Scientist: A phenylalanine in one of the target's loops, flanked by a leucine and a tyrosine, stands out at this site. The target is a flavodoxin-like domain-containing protein from Lactobacillaceae, and we start from a 79-residue minibinder.

Target sequence: MNAIVVYATITGNNEAVADIIIDQLKSHDVMVTKSEISQTEVEDLQNQDIAVVVPYTYDNGSLPDEGLDFYDDLEFIDLSGTKYGVAGSGDLFYEDDYCVAVDKFDTALSNAKANKAAQNVKINLIPDKTDEAQLKKFVNDLLA

Starting binder: MPEISKAYVALLIDKWDVEDAVLLEVEDPSDPDAELYTVAYVLSDGSEIPHQFVTDDLDEAEERLEQYRARIAEVKAAR

Folding the sequences together gives this model.
Amino acid sequence: MNAIVVYATITGNNEAVADIIIDQLKSHDVMVTKSEISQTEVEDLQNQDIAVVVPYTYDNGSLPDEGLDFYDDLEFIDLSGTKYGVAGSGDLFYEDDYCVAVDKFDTALSNAKANKAAQNVKINLIPDKTDEAQLKKFVNDLLA
Amino acid sequence: MPEISKAYVALLIDKWDVEDAVLLEVEDPSDPDAELYTVAYVLSDGSEIPHQFVTDDLDEAEERLEQYRARIAEVKAAR
């Protein structure tokens, strides 16, 4: 079984989220590729059993700039063989725009016909113990 | 830059016992010569939580830092 974890981080919080997910997947003997979103092609997801996207959300609910090509390219790919989940760290400072990139990537992956296997996880800044427990459940659901 | 609300800072103090803020230099793995800055909250145990914000303008980062320090002080004084 193989997985790809595609992340975008601005100050390190989303890489921390991605690393928790990667460690959980590896603890279940999954072969994991850690990939930064600006270096990831959407075709990299087609050959994976599991794809996880971990985006930050910026001002006005904007997606990571370095992930815009990846996001747009999801419109043109068929991921029907791949299970997915989306998790991300945002900042409650942005109020109603908190973690909207998680929702946007969820929609884009669903439209690409990927199979949603876990509920979205939304985290404020650095993950705490409660967030780690949510991410453990998230990984268990992906593997179910 | 939006002003930092007292309600937001009170939330942070309640969750993480934020005592201060500091300036951090942020590394860009794709451009190691980039000089990027953020602000981090400093907790009572000395750990730091970086914001989801960066700038290459040091004056902007220092202005943001001073706003957070002032707001933290105001909220703590009101308690």
């Amino acid at each position: 079984m193989n997985a790809i974890v595609v992340y975008a981080t601005i100050t390190g919080n989303n890489e921390a989220v991605a690393d928790i997910i990667i460690d959980q997947l590896k603890s279940h003997d999954v072969m994991v590729t850690k990939s930064e979103i600006s270096q990831t092609e959407v075709e990299d997801l087609q050959n994976q059993d599991i794809a996880v996207v971990v985006p930050y959300t910026y001002d006005n609910g904007s997606l990571p700039d370095e992930g815009l090509d990846f996001y747009d390219d999801l419109e043109f790919i068929d991921l029907s063989g791949t299970k997915y989940g989306v998790a991300g760290s945002g900042d409650l400072f942005y109020e109603d725009d908190y973690c909207v990139a998680v929702d946007k990537f969820d929609t884009a992956l669903s439209n690409a016909k990927a199979n949603k296997a876990a509920q979205n996880v939304k985290i404020n800044l650095i993950p705490d113990k409660t967030d780690e427990a949510q991410l453990k459940k998230f990984v268990n659901d992906l593997l179910a | 830059m939006p002003e930092i609300s007292k309600a937001y800072v009170a939330l942070l103090i309640d969750k993480w016992d934020v005592e201060d803020a500091v300036l951090l230099e942020v590394e860009d793995p794709s451009d190691p010569d980039a000089e990027l800055y953020t602000v981090a909250y400093v907790l009572s145990d000395g750990s730091e939580i970086p914001h989801q914000f960066v700038t290459d303008d040091l004056d902007e980062a220092e202005e943001r830092l001073e706003q957070y320090r002032a707001r933290i002080a105001e909220v703590k004084a009101a308690r």

How do the two meet?

Colleague: The structures and outcomes here all come from prediction, with nothing measured at the bench. That residue is the target's Phe93, and the binder's Pro2 and Tyr8 rest against it. Binder Trp16, Tyr41 and Ile49 cover target Leu125, while the binder stretch from Pro50 to Val54 runs past the target's loops around Thr11, Tyr58 and Asp91.

Scientist: Take Q52P, in that stretch. What does the glutamine do, and what happens with proline?

Colleague: Binder Gln52 sits in a loop, touching target Asn13, Gly90 and Asp91. It hydrogen-bonds to Ser89 and, through its backbone, to Tyr94. The change is expected to hurt, and the binder can no longer be placed reliably. Proline lacks both the side-chain amide and the backbone NH, and probably constrains the loop as well.

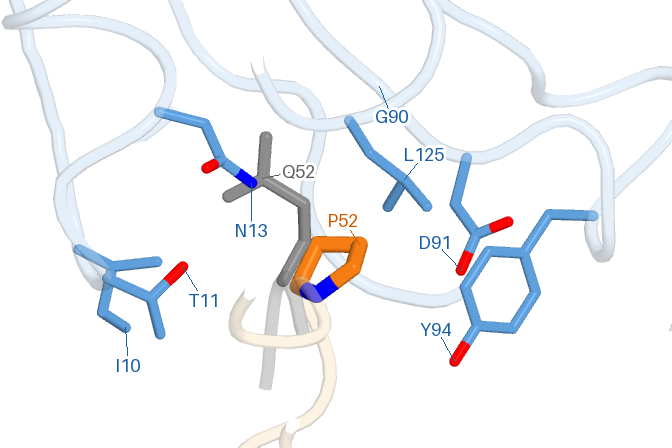
Q52P is shown with target Asn13, Gly90, Asp91 and Tyr94, with the old side chain gray, the new one orange and target residues blue. In every panel, a dashed line is a polar contact in that particular model; only those that persist from model to model count as bonds in the text.

Scientist: What about Q52S, replacing the same glutamine beside target Ser89?

Colleague: The modelled interface deteriorates, leaving no dependable binding arrangement. Serine can form hydrogen bonds, but may be too short to reproduce those of glutamine.

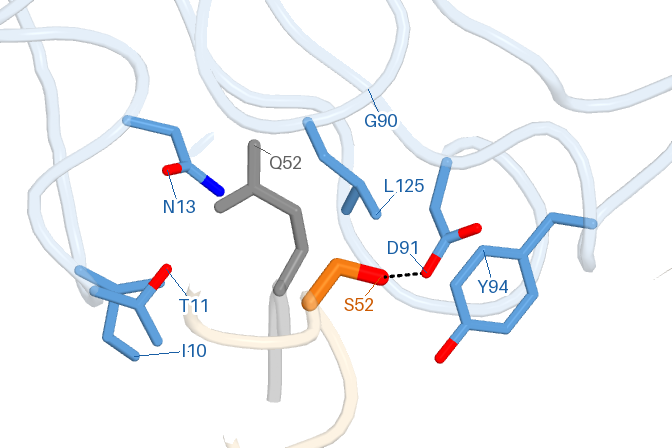
Q52S is shown among target Asn13, Gly90, Asp91 and Tyr94.

Scientist: And Q52A, which trades the glutamine and its bonds to Ser89 for a methyl group?

Colleague: The prediction is essentially unchanged. Ala52 lies against target Tyr58 and Asp91 and makes a backbone-to-backbone hydrogen bond with Asp59. Binder Pro29 picks up target Ile10 and Phe53 picks up Asp59, while Thr38 and His51 lose target Thr11. The new contacts seem to offset the old, so reach alone cannot explain serine's result. We keep the starting sequence as the working design.

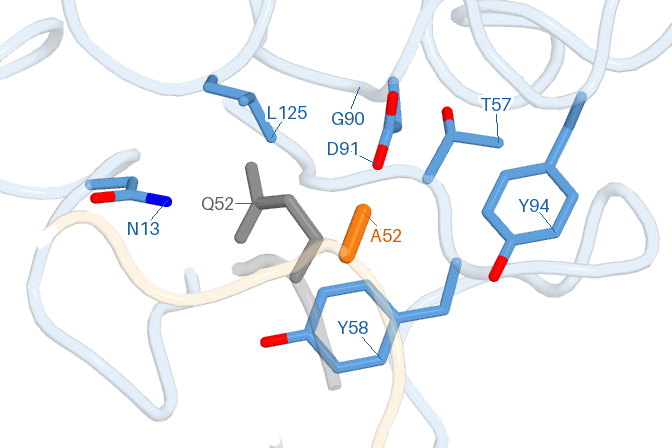
Q52A is shown with target Tyr58, Gly90 and Asp91.

Scientist: How does K15F fare, in the binder's first helix?

Colleague: Lys15 forms a salt bridge with target Asp128. Phenylalanine there is predicted to destabilize the complex, and the binder's position becomes uncertain. The likely cost is leaving a carboxylate facing a greasy ring in place of a positive charge.

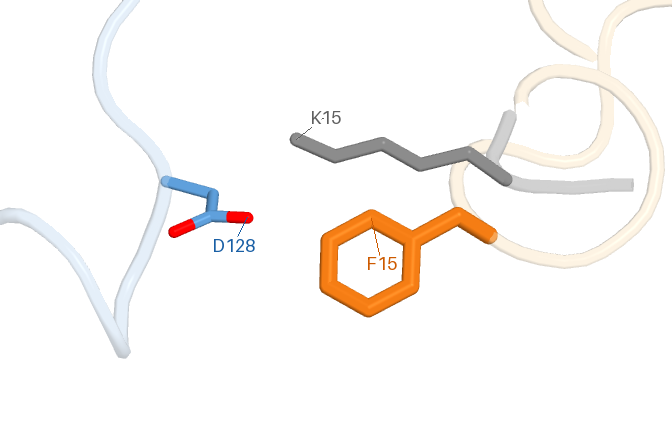
K15F is shown opposite target Asp128.

Scientist: In the same helix, what does Y8D do?

Colleague: Binder Tyr8 hydrogen-bonds to target Asp91 and lies against Leu92 and Phe93. This variant is expected to hurt, and yields no trustworthy complex. Aspartate gives up the ring that covers the hydrophobic pair, and its charge probably repels Asp91.

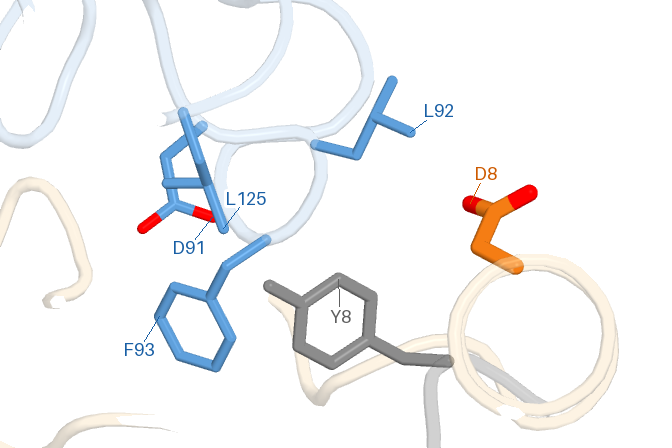
Y8D is shown beside target Asp91, Leu92 and Phe93.

Scientist: What about T38D, on the binder's second strand?

Colleague: Thr38 rests on target Thr11. With aspartate, the modelled interface deteriorates and no clear docking emerges. A charge may be costly to bury there, and threonine's branched side chain generally suits a strand better.

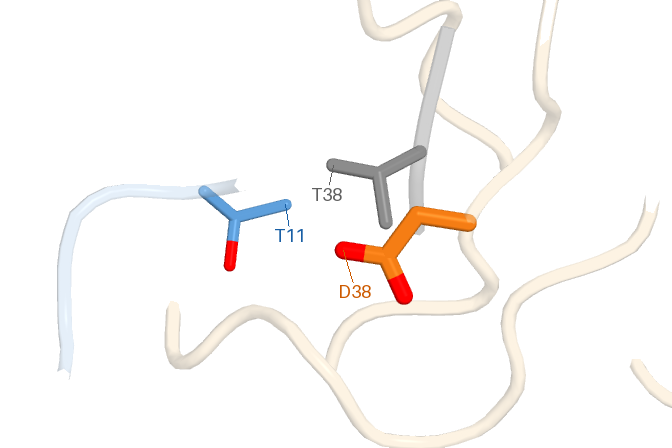
T38D is shown next to target Thr11.

Scientist: And P50L, on the third strand?

Colleague: Binder Pro50 also touches target Thr11, and its backbone hydrogen-bonds to Asn13. Leucine is predicted to destabilize the complex, with the binder's placement left in doubt. Proline's compact, rigid ring may hold the backbone in position for that bond.

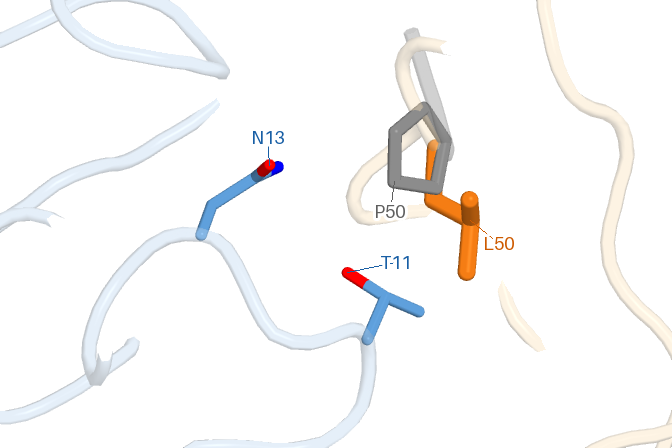
P50L is shown with target Thr11 and Asn13.

Scientist: Its neighbor is Ile49. What comes of I49L?

Colleague: Binder Ile49 nestles against target Leu125 and Ile126. The swap is expected to hurt, and again there is no reliable arrangement to inspect. The two side chains are isomers, so shape or isoleucine's stronger preference for strands is a likelier cause than hydrophobicity.

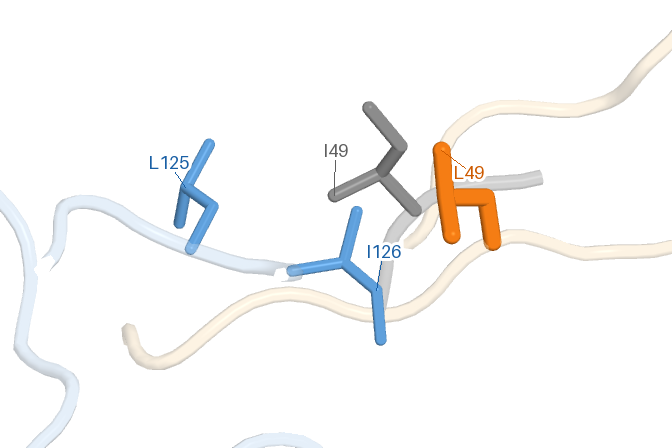
I49L is shown against target Leu125 and Ile126.

Scientist: Back at binder position 52, what does Q52R give?

Colleague: It replaces the glutamine that reaches target Ser89, Gly90 and Asp91. The modelled interface deteriorates, and the binder finds no convincing position. Although target Asp59 and Asp91 are nearby, a long, charged side chain may be hard to accommodate between these loops. The starting sequence remains the working design.

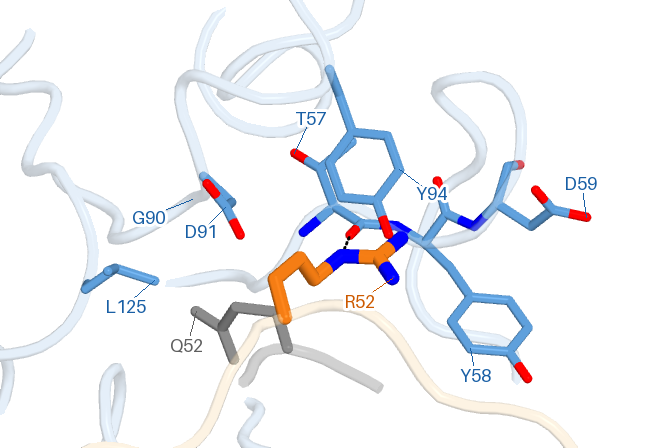
Q52R is shown among target Tyr58, Asp59, Asp91 and Tyr94.

Scientist: What happens with H51S, in the same loop?

Colleague: Binder His51 makes a backbone hydrogen bond to target Thr11. Serine is predicted to stabilize the complex, and this variant becomes the working design. Ser51 only grazes target Thr11, Asn13, Asp91 and Leu125. Elsewhere, binder Tyr8 gains a hydrogen bond to Asn124, Val26 meets Ile10, and Gln52 meets Tyr58. Gln52 loses its packing on Asn13 and its bond to Tyr94, and Val54 loses its bond to Tyr58. Perhaps the smaller residue lets the surrounding parts settle better.

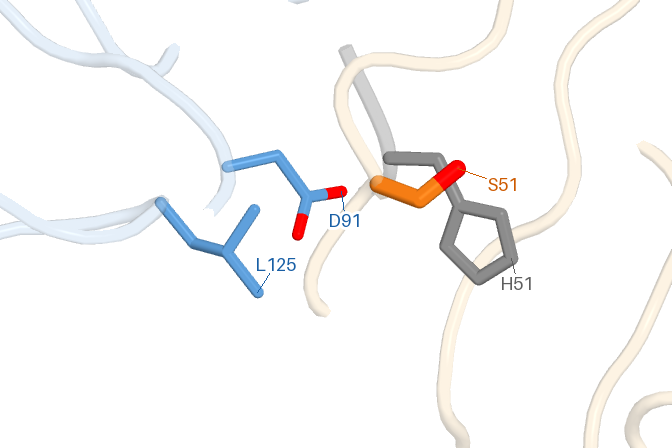
H51S is shown near target Asp91 and Leu125.

Scientist: With Ser51 in place, what about P29N?

Colleague: Pro29, in a binder loop, now lies against target Ile10 and Glu66. Asparagine is expected to make no real difference. It just brushes target Thr9 and Glu36, while binder Val26 loses Ile10 and Arg64 gains Phe93. Those shifts may cancel out, and the working design keeps its proline.

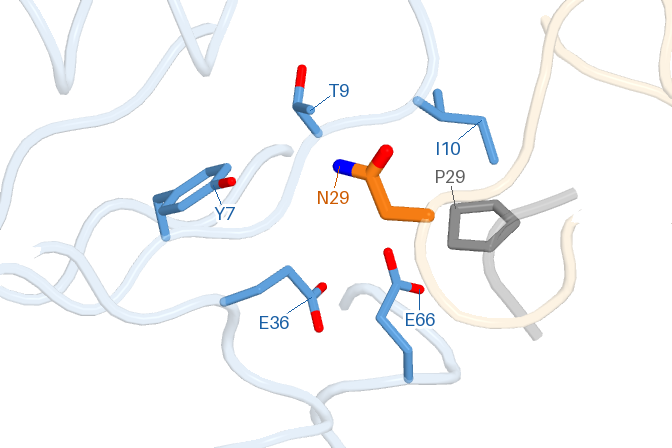
P29N is shown with target Thr9, Ile10, Glu36 and Glu66.

Scientist: How does Q67N turn out, in the binder's second helix?

Colleague: Gln67 has no consistent contact with the target. With asparagine the modelled interface improves, so the change joins Ser51 in the working design. Asn67 has no consistent contact either, but binder Arg64 and Tyr68 now lie against target Phe93. The benefit is presumably indirect, perhaps a small adjustment of the helix, though the contacts don't show how it arises.

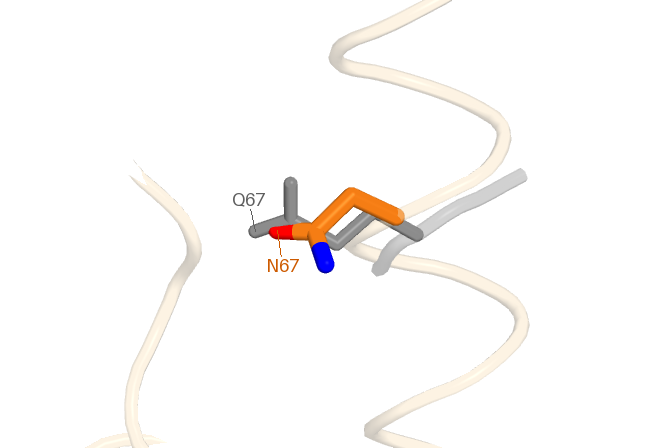
Q67N is shown with no target residue near enough to be drawn.

Scientist: What does Q52Y do in that background?

Colleague: Here binder Gln52 hydrogen-bonds to target Thr11, Asn13 and Ser89, touches Gly90 and Asp91, and bonds to Asp91 through its backbone. Tyrosine is expected to help, and it is carried forward. Tyr52 fits against target Asn13, Tyr56, Tyr58, Ser89, Gly90, Asp91 and Leu125. It keeps hydrogen bonds to Ser89 and Asp91 and adds a backbone bond to Asp59, as does binder Val54. Binder Tyr8 stops packing on Asp91, and Thr38 leaves Thr11. The flat, uncharged ring probably fills the space between the loops while its hydroxyl preserves a polar link, a combination that proline, serine, alanine and arginine lack.

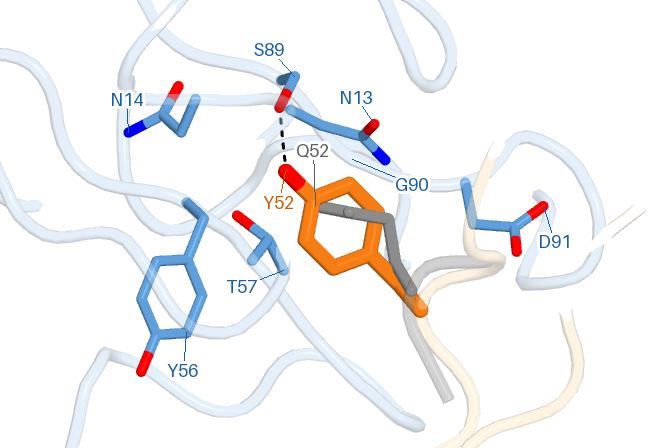
Q52Y is shown among target Asn13, Tyr56, Ser89, Gly90 and Asp91.

Scientist: And I4V, near the binder's N-terminus?

Colleague: In the working design, Ile4 sits in a loop against target Phe93. Valine is predicted to destabilize the complex severely. Val4 still touches Phe93, but binder Tyr68 no longer does. The missing carbon may loosen the cluster around that ring, although the contacts hardly account for so large an effect.

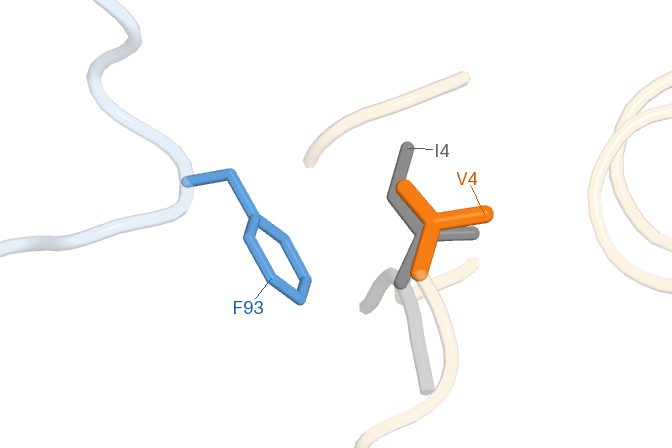
I4V is shown beside target Phe93.

Scientist: What about Y52A?

Colleague: It removes the binder ring lying among target Tyr56, Tyr58, Gly90 and Leu125, along with the bond to Ser89. The modelled interface deteriorates. Ala52 keeps only its packing and backbone bond with Asp91, and binder Val54 loses Tyr58 and Asp59. Binder Tyr8, Val26 and Thr38 regain contacts with Asp91, Ile10 and Thr11 respectively, apparently without making up the loss. Alanine matched glutamine earlier but falls short of tyrosine, which supports the ring's contribution. Tyr52 stays.

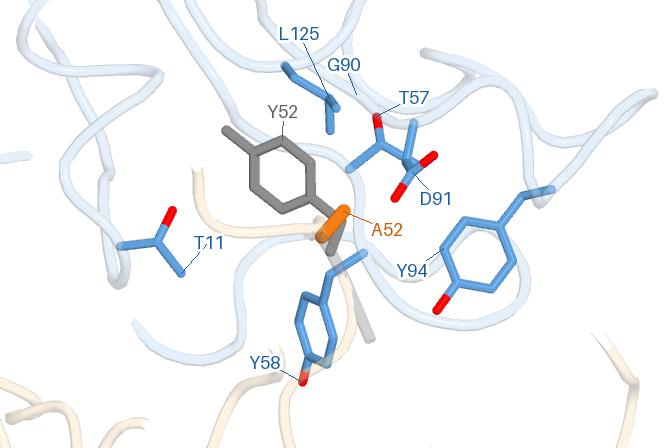
Y52A is shown with target Tyr58, Gly90, Asp91 and Leu125.

Scientist: How does the charge reversal E3R fare?

Colleague: Binder Glu3, in the N-terminal loop, only skims target Phe93. Arginine is expected to hurt badly. It skims Phe93 too, and the only contact lost is binder Val54's backbone bond to target Asp59. The contacts leave the size of this drop unexplained, though altered charge interactions within the binder are one possibility.

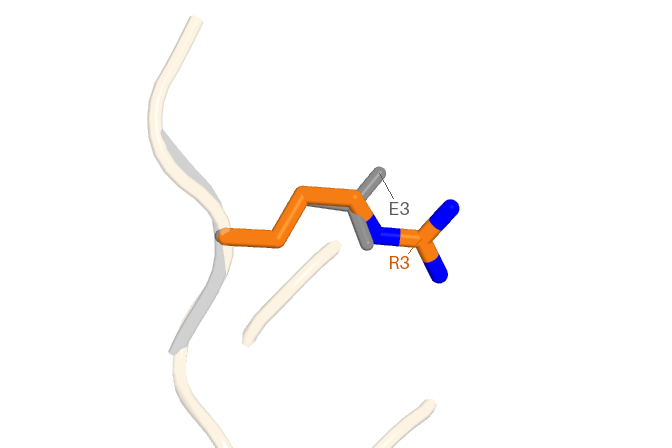
E3R is shown with no target residue within drawing distance.

Scientist: What about V26H, on the binder's first strand?

Colleague: Val26 is in marginal contact with target Ile10 and Thr11. Histidine is predicted to destabilize the complex. It does pack against both, and binder Leu36 closes on Ile10, but Tyr68 comes away from target Phe93. The bulkier side chain may shift the binder, gaining contact on one side at the expense of the other.

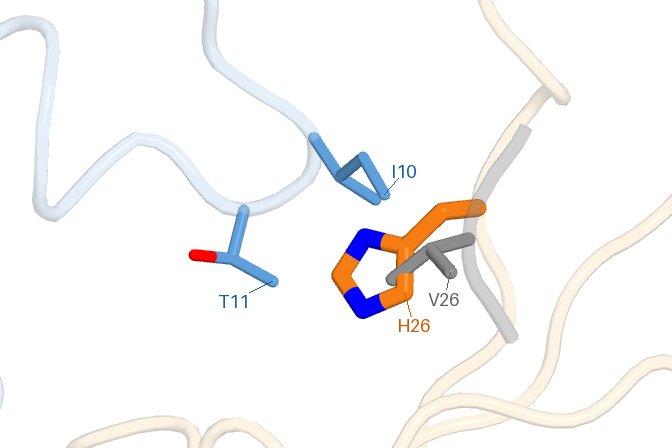
V26H is shown with target Ile10 and Thr11.

Scientist: And L36N, on the second strand?

Colleague: Binder Leu36 lightly touches target Ile10. With asparagine, the modelled interface deteriorates. Asn36 has no lasting contact with the target, and binder Val54 loses its bond to Asp59. A polar amide is probably a poorer neighbor for isoleucine, and it may support the strand less well.

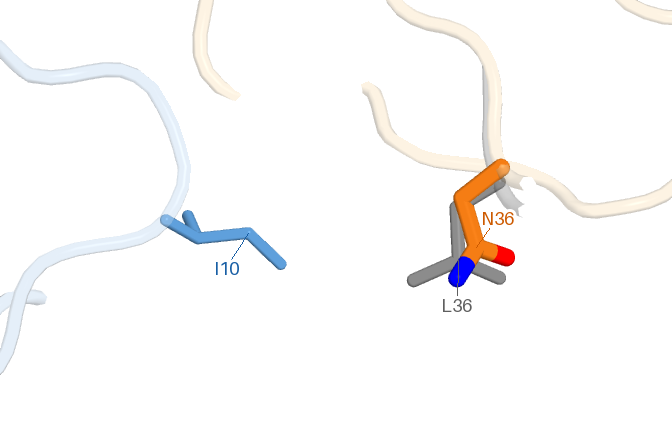
L36N is shown near target Ile10.

Scientist: Which design comes out best overall?

Colleague: The one carrying H51S, Q67N and Q52Y. Its interface is modelled with confidence, and it is predicted to be far better than the start.

Final binder: MPEISKAYVALLIDKWDVEDAVLLEVEDPSDPDAELYTVAYVLSDGSEIPSYFVTDDLDEAEERLENYRARIAEVKAAR

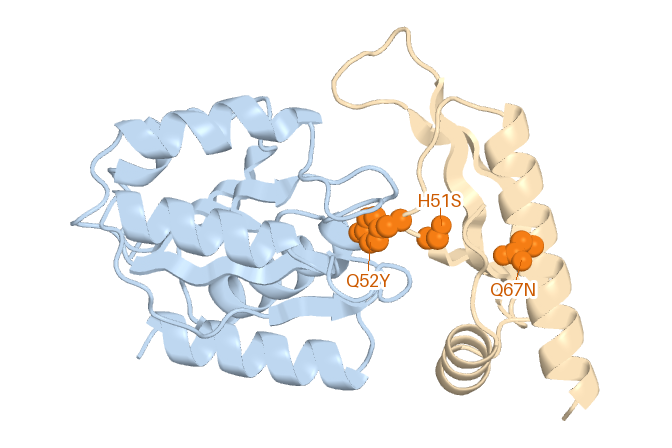
The whole final complex is shown with the target pale blue, the binder pale orange and the side chains that differ from the start as orange spheres.

Scientist: So what does this target want from a binder?

Colleague: The predictions favor a tyrosine at binder position 52, filling the space among target Tyr56, Tyr58 and Gly90 and hydrogen-bonding to Ser89, with a small serine beside it at 51. They favor enclosing target Phe93 with binder Pro2, Ile4, Tyr8, Arg64 and Tyr68, the last two arriving with Asn67. Target Leu125 and Ile126 are covered by hydrophobic side chains, with Trp16 and Ile49 on both and Tyr41 on Leu125. A positive Lys15 suits target Asp128, and Pro50 suits Thr11 and Asn13.

They disfavor aspartate at binder positions 8 and 38, proline, serine or arginine at 52, histidine at 26 and asparagine at 36. They also caution against assuming that a mild swap or a peripheral position is safe, since I49L is expected to hurt, and I4V and E3R to hurt greatly.